# Edits to a minibinder against a nuclear transport factor 2 family protein

The target is a nuclear transport factor 2 family protein from Gammaproteobacteria.

Target sequence: MSDTLNDVGSADWQQRRVLALLDECLVPGDVAKLKSLVSGDCRIVFPGFEGRGHAGVDELMSMIEQVFNGCPTKSYDLWIHDRRAVNVHGSLFGRMADGRRMNGTRYTDTFVFDDEGRITDWLVFNDLALLPPA

Starting binder sequence: GEVIEGPLIVFLPGQKAIIEVFERDGKLVVRVYQLKDGVHVSPDISSVDESKVDLVGEVDNPAVVRSLIRQAIRRATDPELKRKLEALLR

This is the structural model for those sequences.
């Protein structure tokens, strides 16, 4: 594998960055590492939530603990890349804290990067309204 | 590799999830389980103990199945299991 695609505009770099953020930081709960990957004024938007920067990361981690019974398993079904942005569409598998089950629940995530490769926008849509009752 | 002789099973430790890949009616299927609270499994798990897990769901959509197999490949520690999973993506 070649690392000549390390630049922020390459699809391979963007996918590796998103997977590092999600698998190496968010899933294990490594808040310090997560903060190091986002800009100091990063816009963070999740269902029912908006935050900014490192305080936004702290609020996000608290929300995830309240809403989910463990981090969901995600598929990454479709990637759409632009120069400094990536959108991924996929499916969620897991359970909500209230027992409702995500069995292929649709989601889409958008990430925007600055010139240094830090995330400046992290925009998440999970289709949680269609979850069946617990 | 286009035929699976038995299920391929991978533990995803951060999600506390088990992915089971098998073939049904000539198509790949993925079954996703979540570990019950306080349960531990070996990274070398080769079968699913139903007393230790809750079934989350089952999927046969090809794009979803392929994505979940790619994640299983990244987490597989056994080189033979990894090669078997990789063969499914050809």
């Amino acid at each position: 594998m070649s690392d000549t695609l390390n630049d922020v505009g390459s699809a391979d770099w963007q996918q590796r960055r998103v997977l590092a953020l999600l698998d190496e930081c968010l899933v294990p709960g490594d808040v310090a590492k997560l903060k190091s990957l986002v800009s100091g004024d990063c816009r963070i938007v999740f269902p029912g939530f908006e935050g900014r920067g490192h305080a936004g990361v702290d609020e996000l981690m608290s929300m995830i603990e309240q809403v989910f019974n463990g981090c969901p398993t995600k598929s990454y079904d479709l990637w759409i890349h632009d120069r400094r942005a990536v959108n991924v569409h996929g499916s969620l598998f897991g359970r909500m804290a209230d027992g409702r089950r995500m069995n292929g629940t649709r989601y889409t995530d958008t990430f925007v990067f600055d010139d240094e490769g830090r995330i400046t926008d992290w925009l998440v849509f999970n289709d949680l309204a269609l979850l069946p009752p617990a | 590799g286009e035929v699976i002789e038995g299920p391929l099973i991978v533990f995803l430790p951060g999600q506390k999830a088990i992915i089971e890949v098998f073939e049904r009616d000539g198509k790949l299927v993925v079954r996703v389980y979540q570990l019950k609270d306080g349960v531990h499994v070996s990274p070398d798990i080769s079968s699913v103990d139903e007393s230790k897990v809750d079934l989350v769901g089952e999927v046969d959509n090809p794009a979803v199945v392929r994505s979940l197999i790619r994640q299983a490949i990244r987490r597989a520690t056994d080189p033979e299991l990894k090669r078997k999973l990789e063969a499914l993506l050809r």

All structures and outcomes here are computed predictions, and no binding was measured.

## 1. R74Q + R75E

R74Q + R75E is inferior by the score to the starting design, which remains the baseline. On binder helix 1, R74 forms a salt bridge with target D23, whereas Q74 only grazes it. R75 brushes the same aspartate, and E75 has no stable contact. Removing positive charge beside this acidic residue is the probable cost.

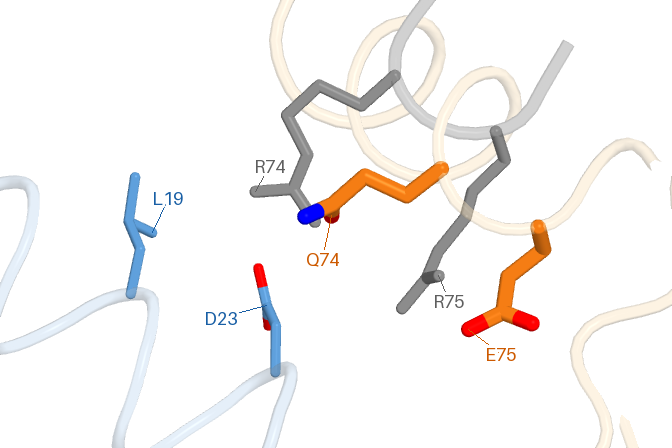
R74Q + R75E near target L19 and D23, with old side chains gray, new ones orange and target residues blue. The close-ups each come from a single predicted structure, whose polar contacts are dashed; the text follows the consensus of the predictions, so the two can differ.

## 2. E58L + L68K

With E58L + L68K, the binder is far less likely to bind, by the model. In the baseline, E58 on strand 4 lightly touches target N103, and L68 on helix 1 rests against target S75. The edited binder cannot be placed reliably. Burying a lysine charge at the interface may be responsible, although neither edit is isolated.

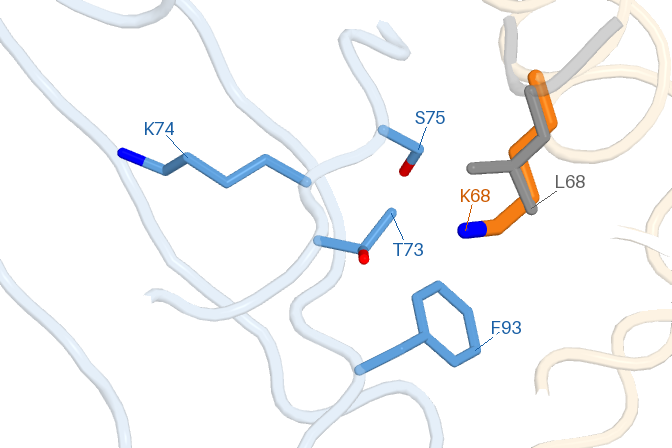
L68K, laid onto the baseline pose, with target T73, K74, S75 and F93.

## 3. L68F

L68F leaves the score about level. Where leucine meets target S75, the larger ring also reaches T73, K74 and F93. Binder Q15 gains a hydrogen bond to the target K74 backbone but leaves V27, while binder Q34 and D54 lose their bonds to target N69 and R95, respectively. Gains and losses appear to cancel, and L68 stays.

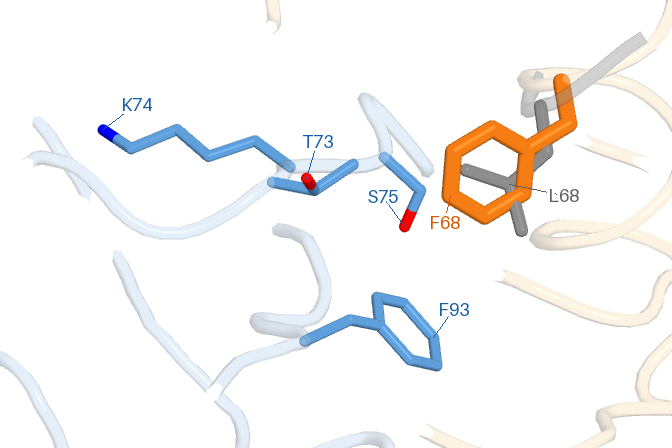
L68F with target T73, K74, S75 and F93.

## 4. L55F

By the model, L55F is about as likely to bind as the baseline and is not kept. Leucine and phenylalanine at this strand 4 position both only skim target R101, so the added bulk finds no new surface to cover.

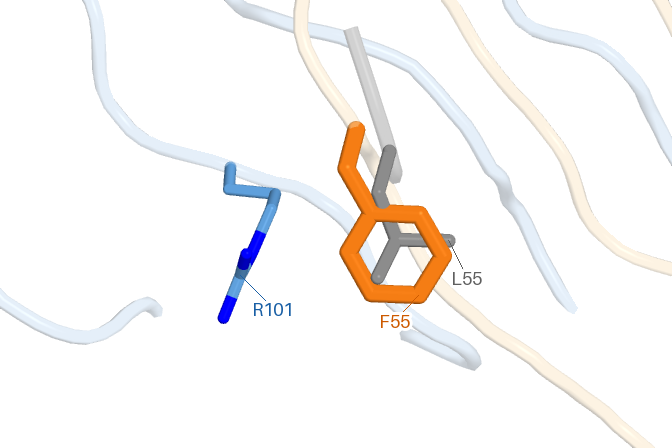
L55F beside target R101.

## 5. Q15F + V32L

Q15F + V32L gives an inferior design by the score. In a binder loop, F15 keeps the glutamine's contacts with target V27 and T73 and adds C71 and P72. On strand 3, L32 retains target F93 and adds T73. The wider contact does not explain the decline.

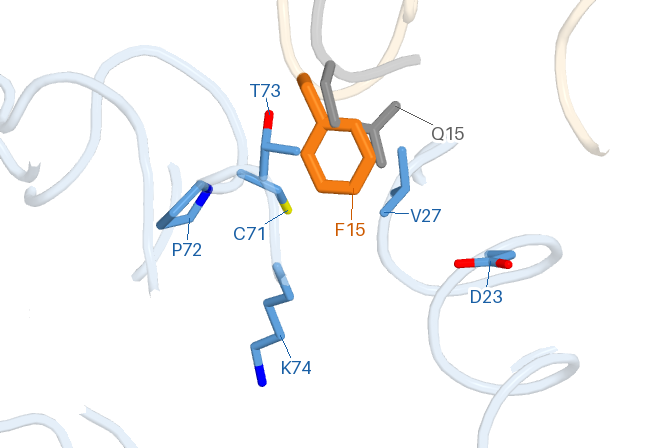
Q15F among target D23, V27, C71, P72, T73 and K74.

## 6. L55K + V64W

The model rates L55K + V64W far less likely to bind. Baseline V64, on helix 1, sits against target S75 and F93, while L55 hardly meets target R101. The edited design has no dependable binding pose. Tryptophan may be too large for the site, and lysine may be repelled by R101, but these effects cannot be separated.

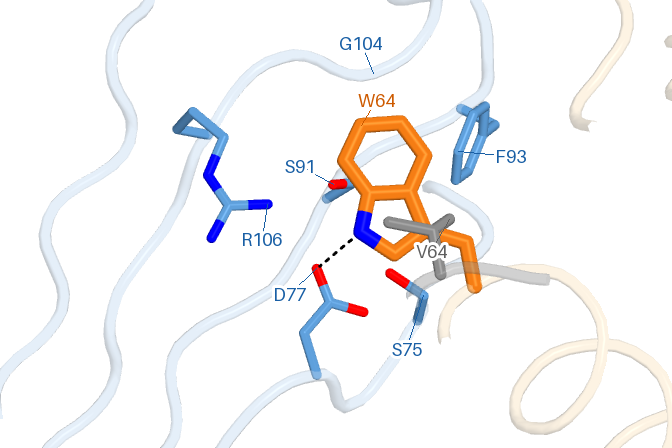
V64W with nearby target residues, including S75, D77, S91 and F93.

## 7. V59T

V59T is superior by the score and becomes the baseline. Threonine, similar in shape to valine, preserves this strand 4 position's contact with target F93. The neighbouring binder residue E58 gains a backbone hydrogen bond to target N103, which suggests that the benefit comes from how the strand lies against the target.

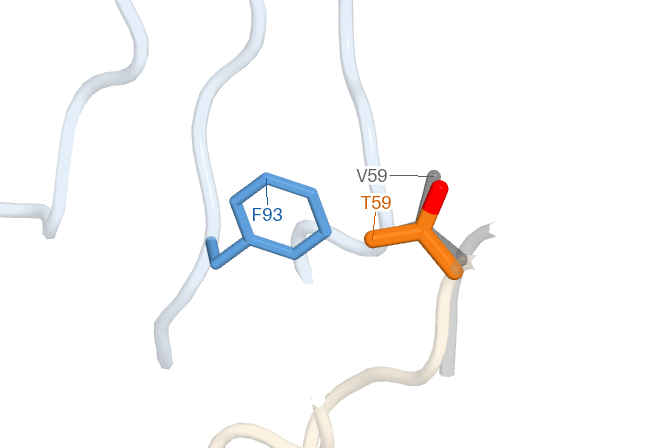
V59T beside target F93.

## 8. L12I + L55M

L12I + L55M is less likely to bind than the new baseline, by the model. On strand 1, I12 loses the leucine's faint contact with target T73, and M55 stays as marginal to target R101 as L55. Binder R75 trades a hydrogen bond to the target D23 backbone for a salt bridge with that residue. These changes offer no clear cause.

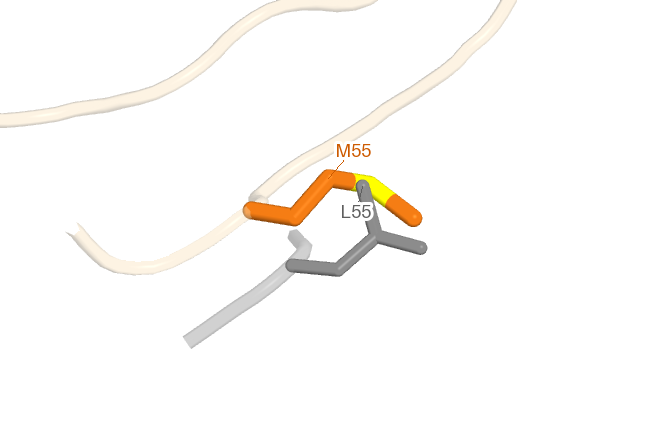
L55M, with no target residue close enough to be drawn.

## 9. Q34E + A63R

Q34E + A63R makes binding more likely, by the model, and both edits are carried forward. On strand 3, Q34 hydrogen bonds to the backbones of target N69 and R95. E34 gives up N69, keeps the R95 contacts, and adds contact with G94 and a salt bridge to R95. On helix 1, A63 scarcely reaches target D77, whereas R63 hydrogen bonds to its backbone.

Each edit places a complementary charge by a target residue, and either could account for the gain. It comes despite binder Q15 losing target T73 and binder L68 losing target F93.

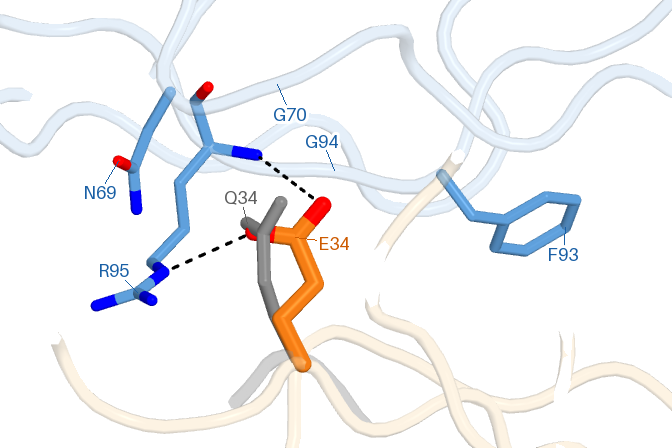
Q34E with target N69, G70, F93, G94 and R95.

## 10. V64T + K84R

By the score, V64T + K84R is superior, and it becomes the baseline. V64 lies against target S75, S91 and F93. T64 keeps only F93 among these, but its hydroxyl hydrogen bonds to target D77, and binder V32 picks up target T73. Position 84, on helix 2, has no lasting target contact with either side chain, so V64T is the likelier contributor, though it is not tested alone.

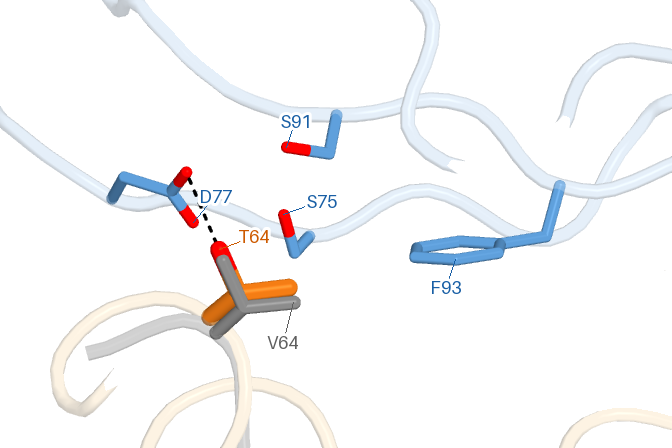
V64T with target S75, D77, S91 and F93.

## 11. Q15H + V56T

Q15H + V56T scores as inferior to the baseline. H15 retains target V27, adds T73 and hydrogen bonds to the C71 and P72 backbones. On strand 4, V56 covers target F93 and G94, but T56 holds only G94. Losing nonpolar contact with the aromatic ring may outweigh the new bonds from the loop.

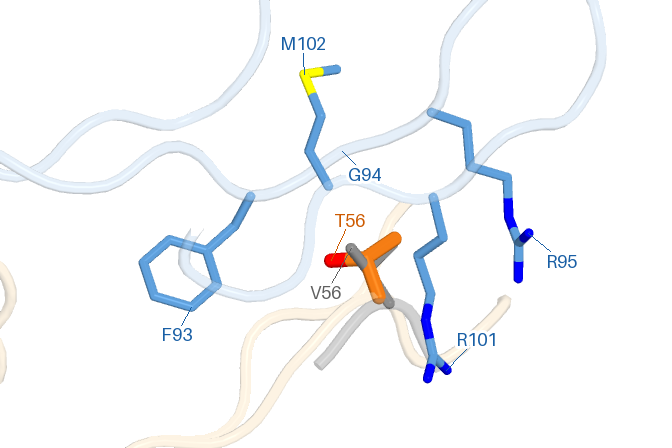
V56T with target F93, G94, R95, R101 and M102.

## 12. Q15I + S67V

After Q15I + S67V, binding is far less likely, by the model, and no reliable pose emerges. In the baseline, Q15 touches target V27, while S67 on helix 1 fits against target S75 and Y76 and hydrogen bonds to the Y76 backbone. Valine is bulkier and has no hydroxyl for that bond, a plausible cause, although Q15I may contribute.

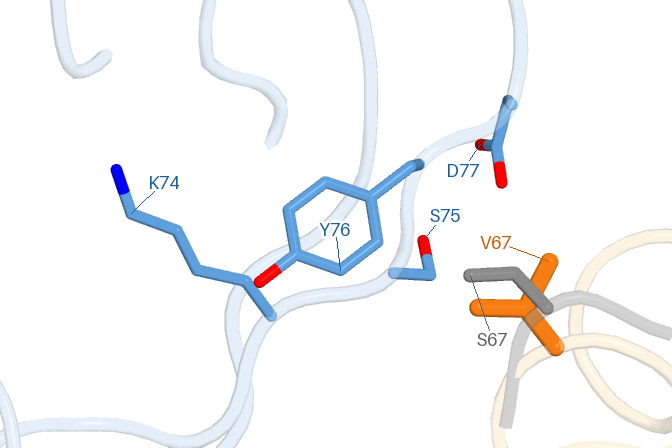
S67V with target K74, S75, Y76 and D77.

## 13. L55Q

L55Q is on a par with the baseline by the score, and leucine stays. Both residues hydrogen bond to target R101 through the binder backbone, which probably explains why a polar side chain can replace a nonpolar one here with little effect.

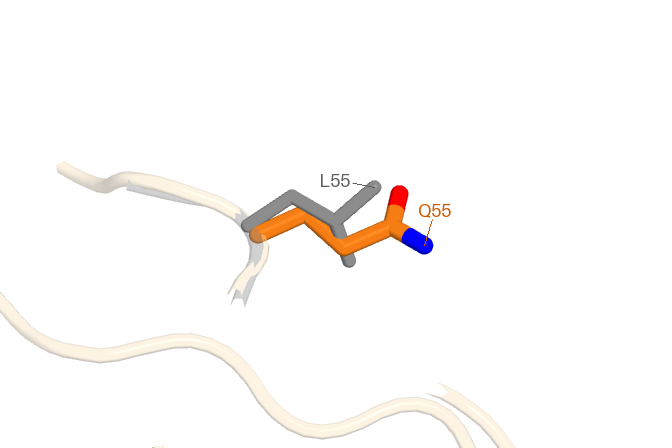
L55Q, with no target residue near enough to be shown.

## 14. D54E + R63A

D54E + R63A leaves the modelled likelihood of binding about the same and is not adopted. On strand 4, the longer E54 keeps the aspartate's salt bridge to target R95 and adds one to R101. A63 still touches target D77 but lacks the arginine's hydrogen bond to its backbone. The edits may offset each other, or both may matter little.

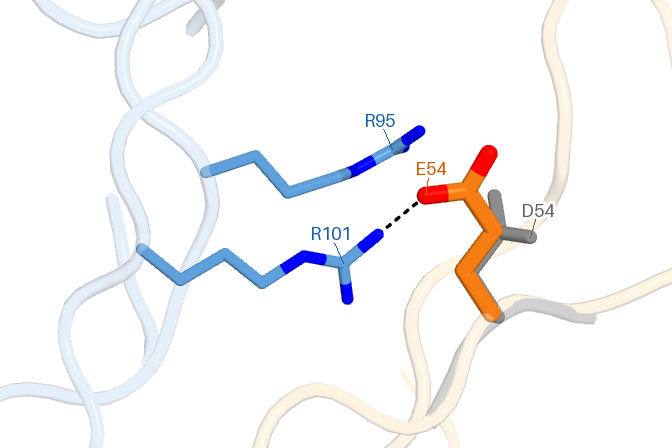
D54E with target R95 and R101.

## 15. V56I

The score for V56I is essentially unchanged, so the baseline stands. Isoleucine preserves the valine's contacts with target F93 and G94 and extends to R95. However, binder V32 loses target T73, and binder E58 loses its backbone bond to target N103, perhaps cancelling any benefit.

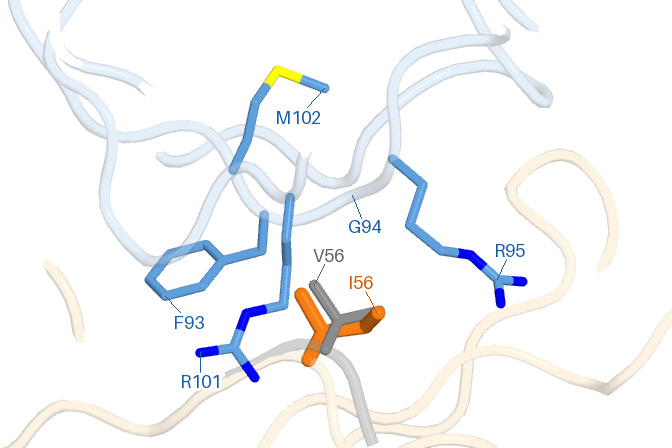
V56I with target F93, G94, R95, R101 and M102.

## 16. V32L + T64A

The model finds V32L + T64A less likely to bind. L32 meets target T73 and F93, as valine does. A64 loses the threonine's hydrogen bond to target D77 and its contact with F93, only grazing S75 and D77. Binder R63 also loses its bond to the D77 backbone. These losses point to T64A, although V32L is present in design 5 as well and may share the cost.

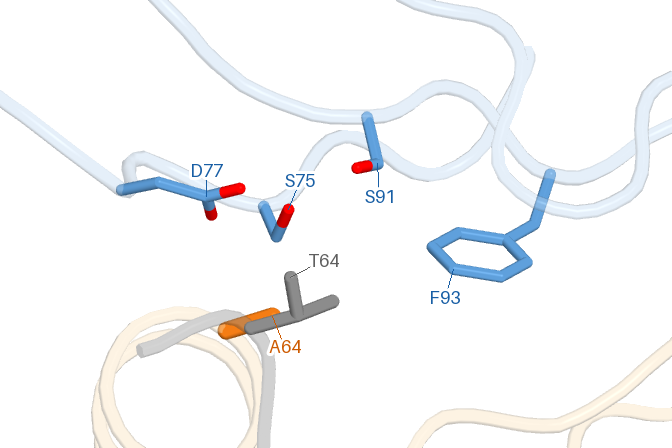
T64A with target S75, D77, S91 and F93.

## 17. Q15N + S67T

Q15N + S67T is inferior by the score. N15 exchanges contact with target V27 for hydrogen bonds to the C71 and P72 backbones. T67 keeps the serine's interactions with target Y76 and bonds to D77, but leaves S75. Binder L68 and R74 gain target F93 and L19, respectively, while binder V32 loses target T73. The lost packing may matter more than the added bonds, but the contacts do not settle this.

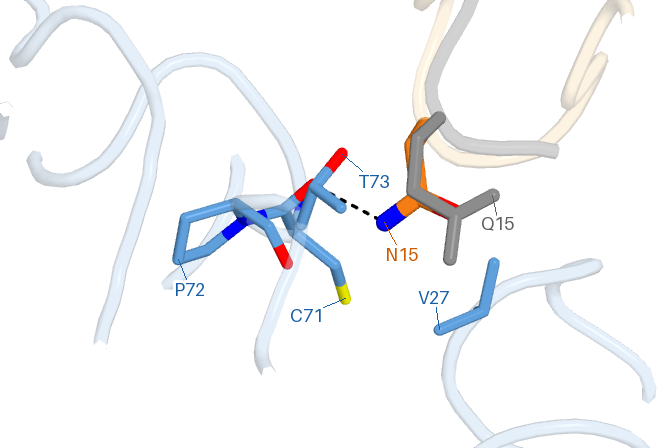
Q15N with target V27, C71, P72 and T73.

## 18. T64I + Q71N

With T64I + Q71N, the design is less likely to bind, by the model. I64 contacts target S75, S91 and F93 but cannot replace the hydrogen bond to D77. On helix 1, N71 keeps the glutamine's bond to the target K74 backbone and adds contact with Y76. Elsewhere the binder gains packing against target L19, C71 and R95, while its V32 loses target T73. The missing hydroxyl at position 64 is a plausible cause.

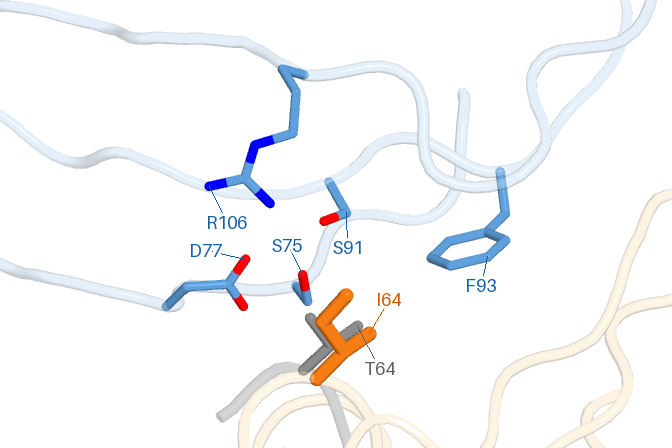
T64I with target S75, D77, S91, F93 and R106.

## 19. F11L + T64I

F11L + T64I comes out inferior by the score. Position 11, on strand 1, has no persistent target contact before or after the edit. I64 again trades the bond to target D77 for contact with S75 and S91, and binder V32 again loses target T73. The same decline with a different partner edit strengthens the inference that threonine suits position 64.

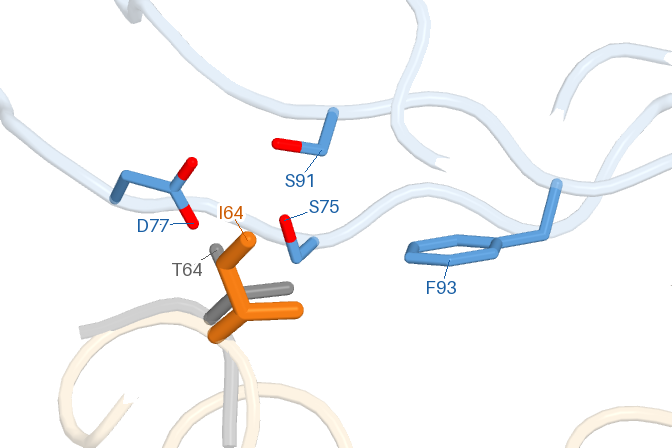
T64I with target S75, D77, S91 and F93.

## Final design and what the target favors

The best design is design 10, which carries Q34E + V59T + A63R + V64T + K84R. By the model, it is far more likely to bind than the starting design, and its interface is predicted with confidence.

Final binder sequence: GEVIEGPLIVFLPGQKAIIEVFERDGKLVVRVYELKDGVHVSPDISSVDESKVDLVGETDNPRTVRSLIRQAIRRATDPELKRRLEALLR

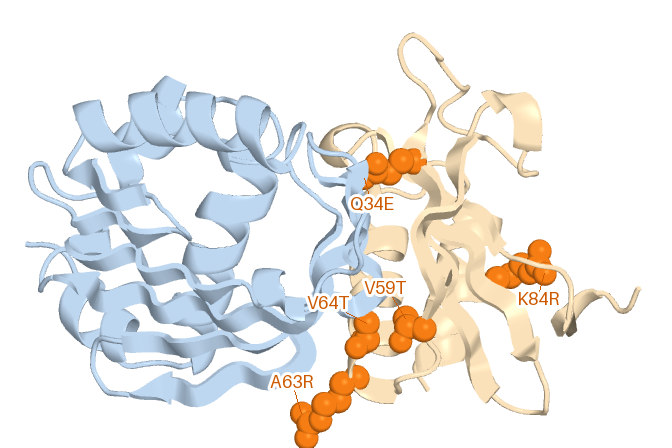
The final complex, with the target pale blue, the binder pale orange and side chains that differ from the start as orange spheres.

The predictions favor compact, branched side chains around target F93, supplied by binder V32, V56, T59 and T64. Along the target strand from K74 to D77, they favor hydrogen bond donors on helix 1: small hydroxyl residues at 64 and 67 for target D77 and Y76, and an amide at 71 for the target K74 backbone. They also favor matching charges, with binder E34 and D54 facing target R95 and binder R74 facing target D23. Binder R63 complements target D77, though it appears dispensable alongside D54E. Binder positions 55 and 58 bond to target R101 and N103 through the backbone, and 55 tolerates phenylalanine or glutamine.

The predictions disfavor designs with lysine at binder position 68, tryptophan, alanine or isoleucine at 64, valine or threonine at 67, leucine at 32, threonine at 56, a replacement for Q15, or loss of the arginines at 74 and 75. Each of these cautions rests on paired edits. Added contact alone does not reliably improve predicted binding.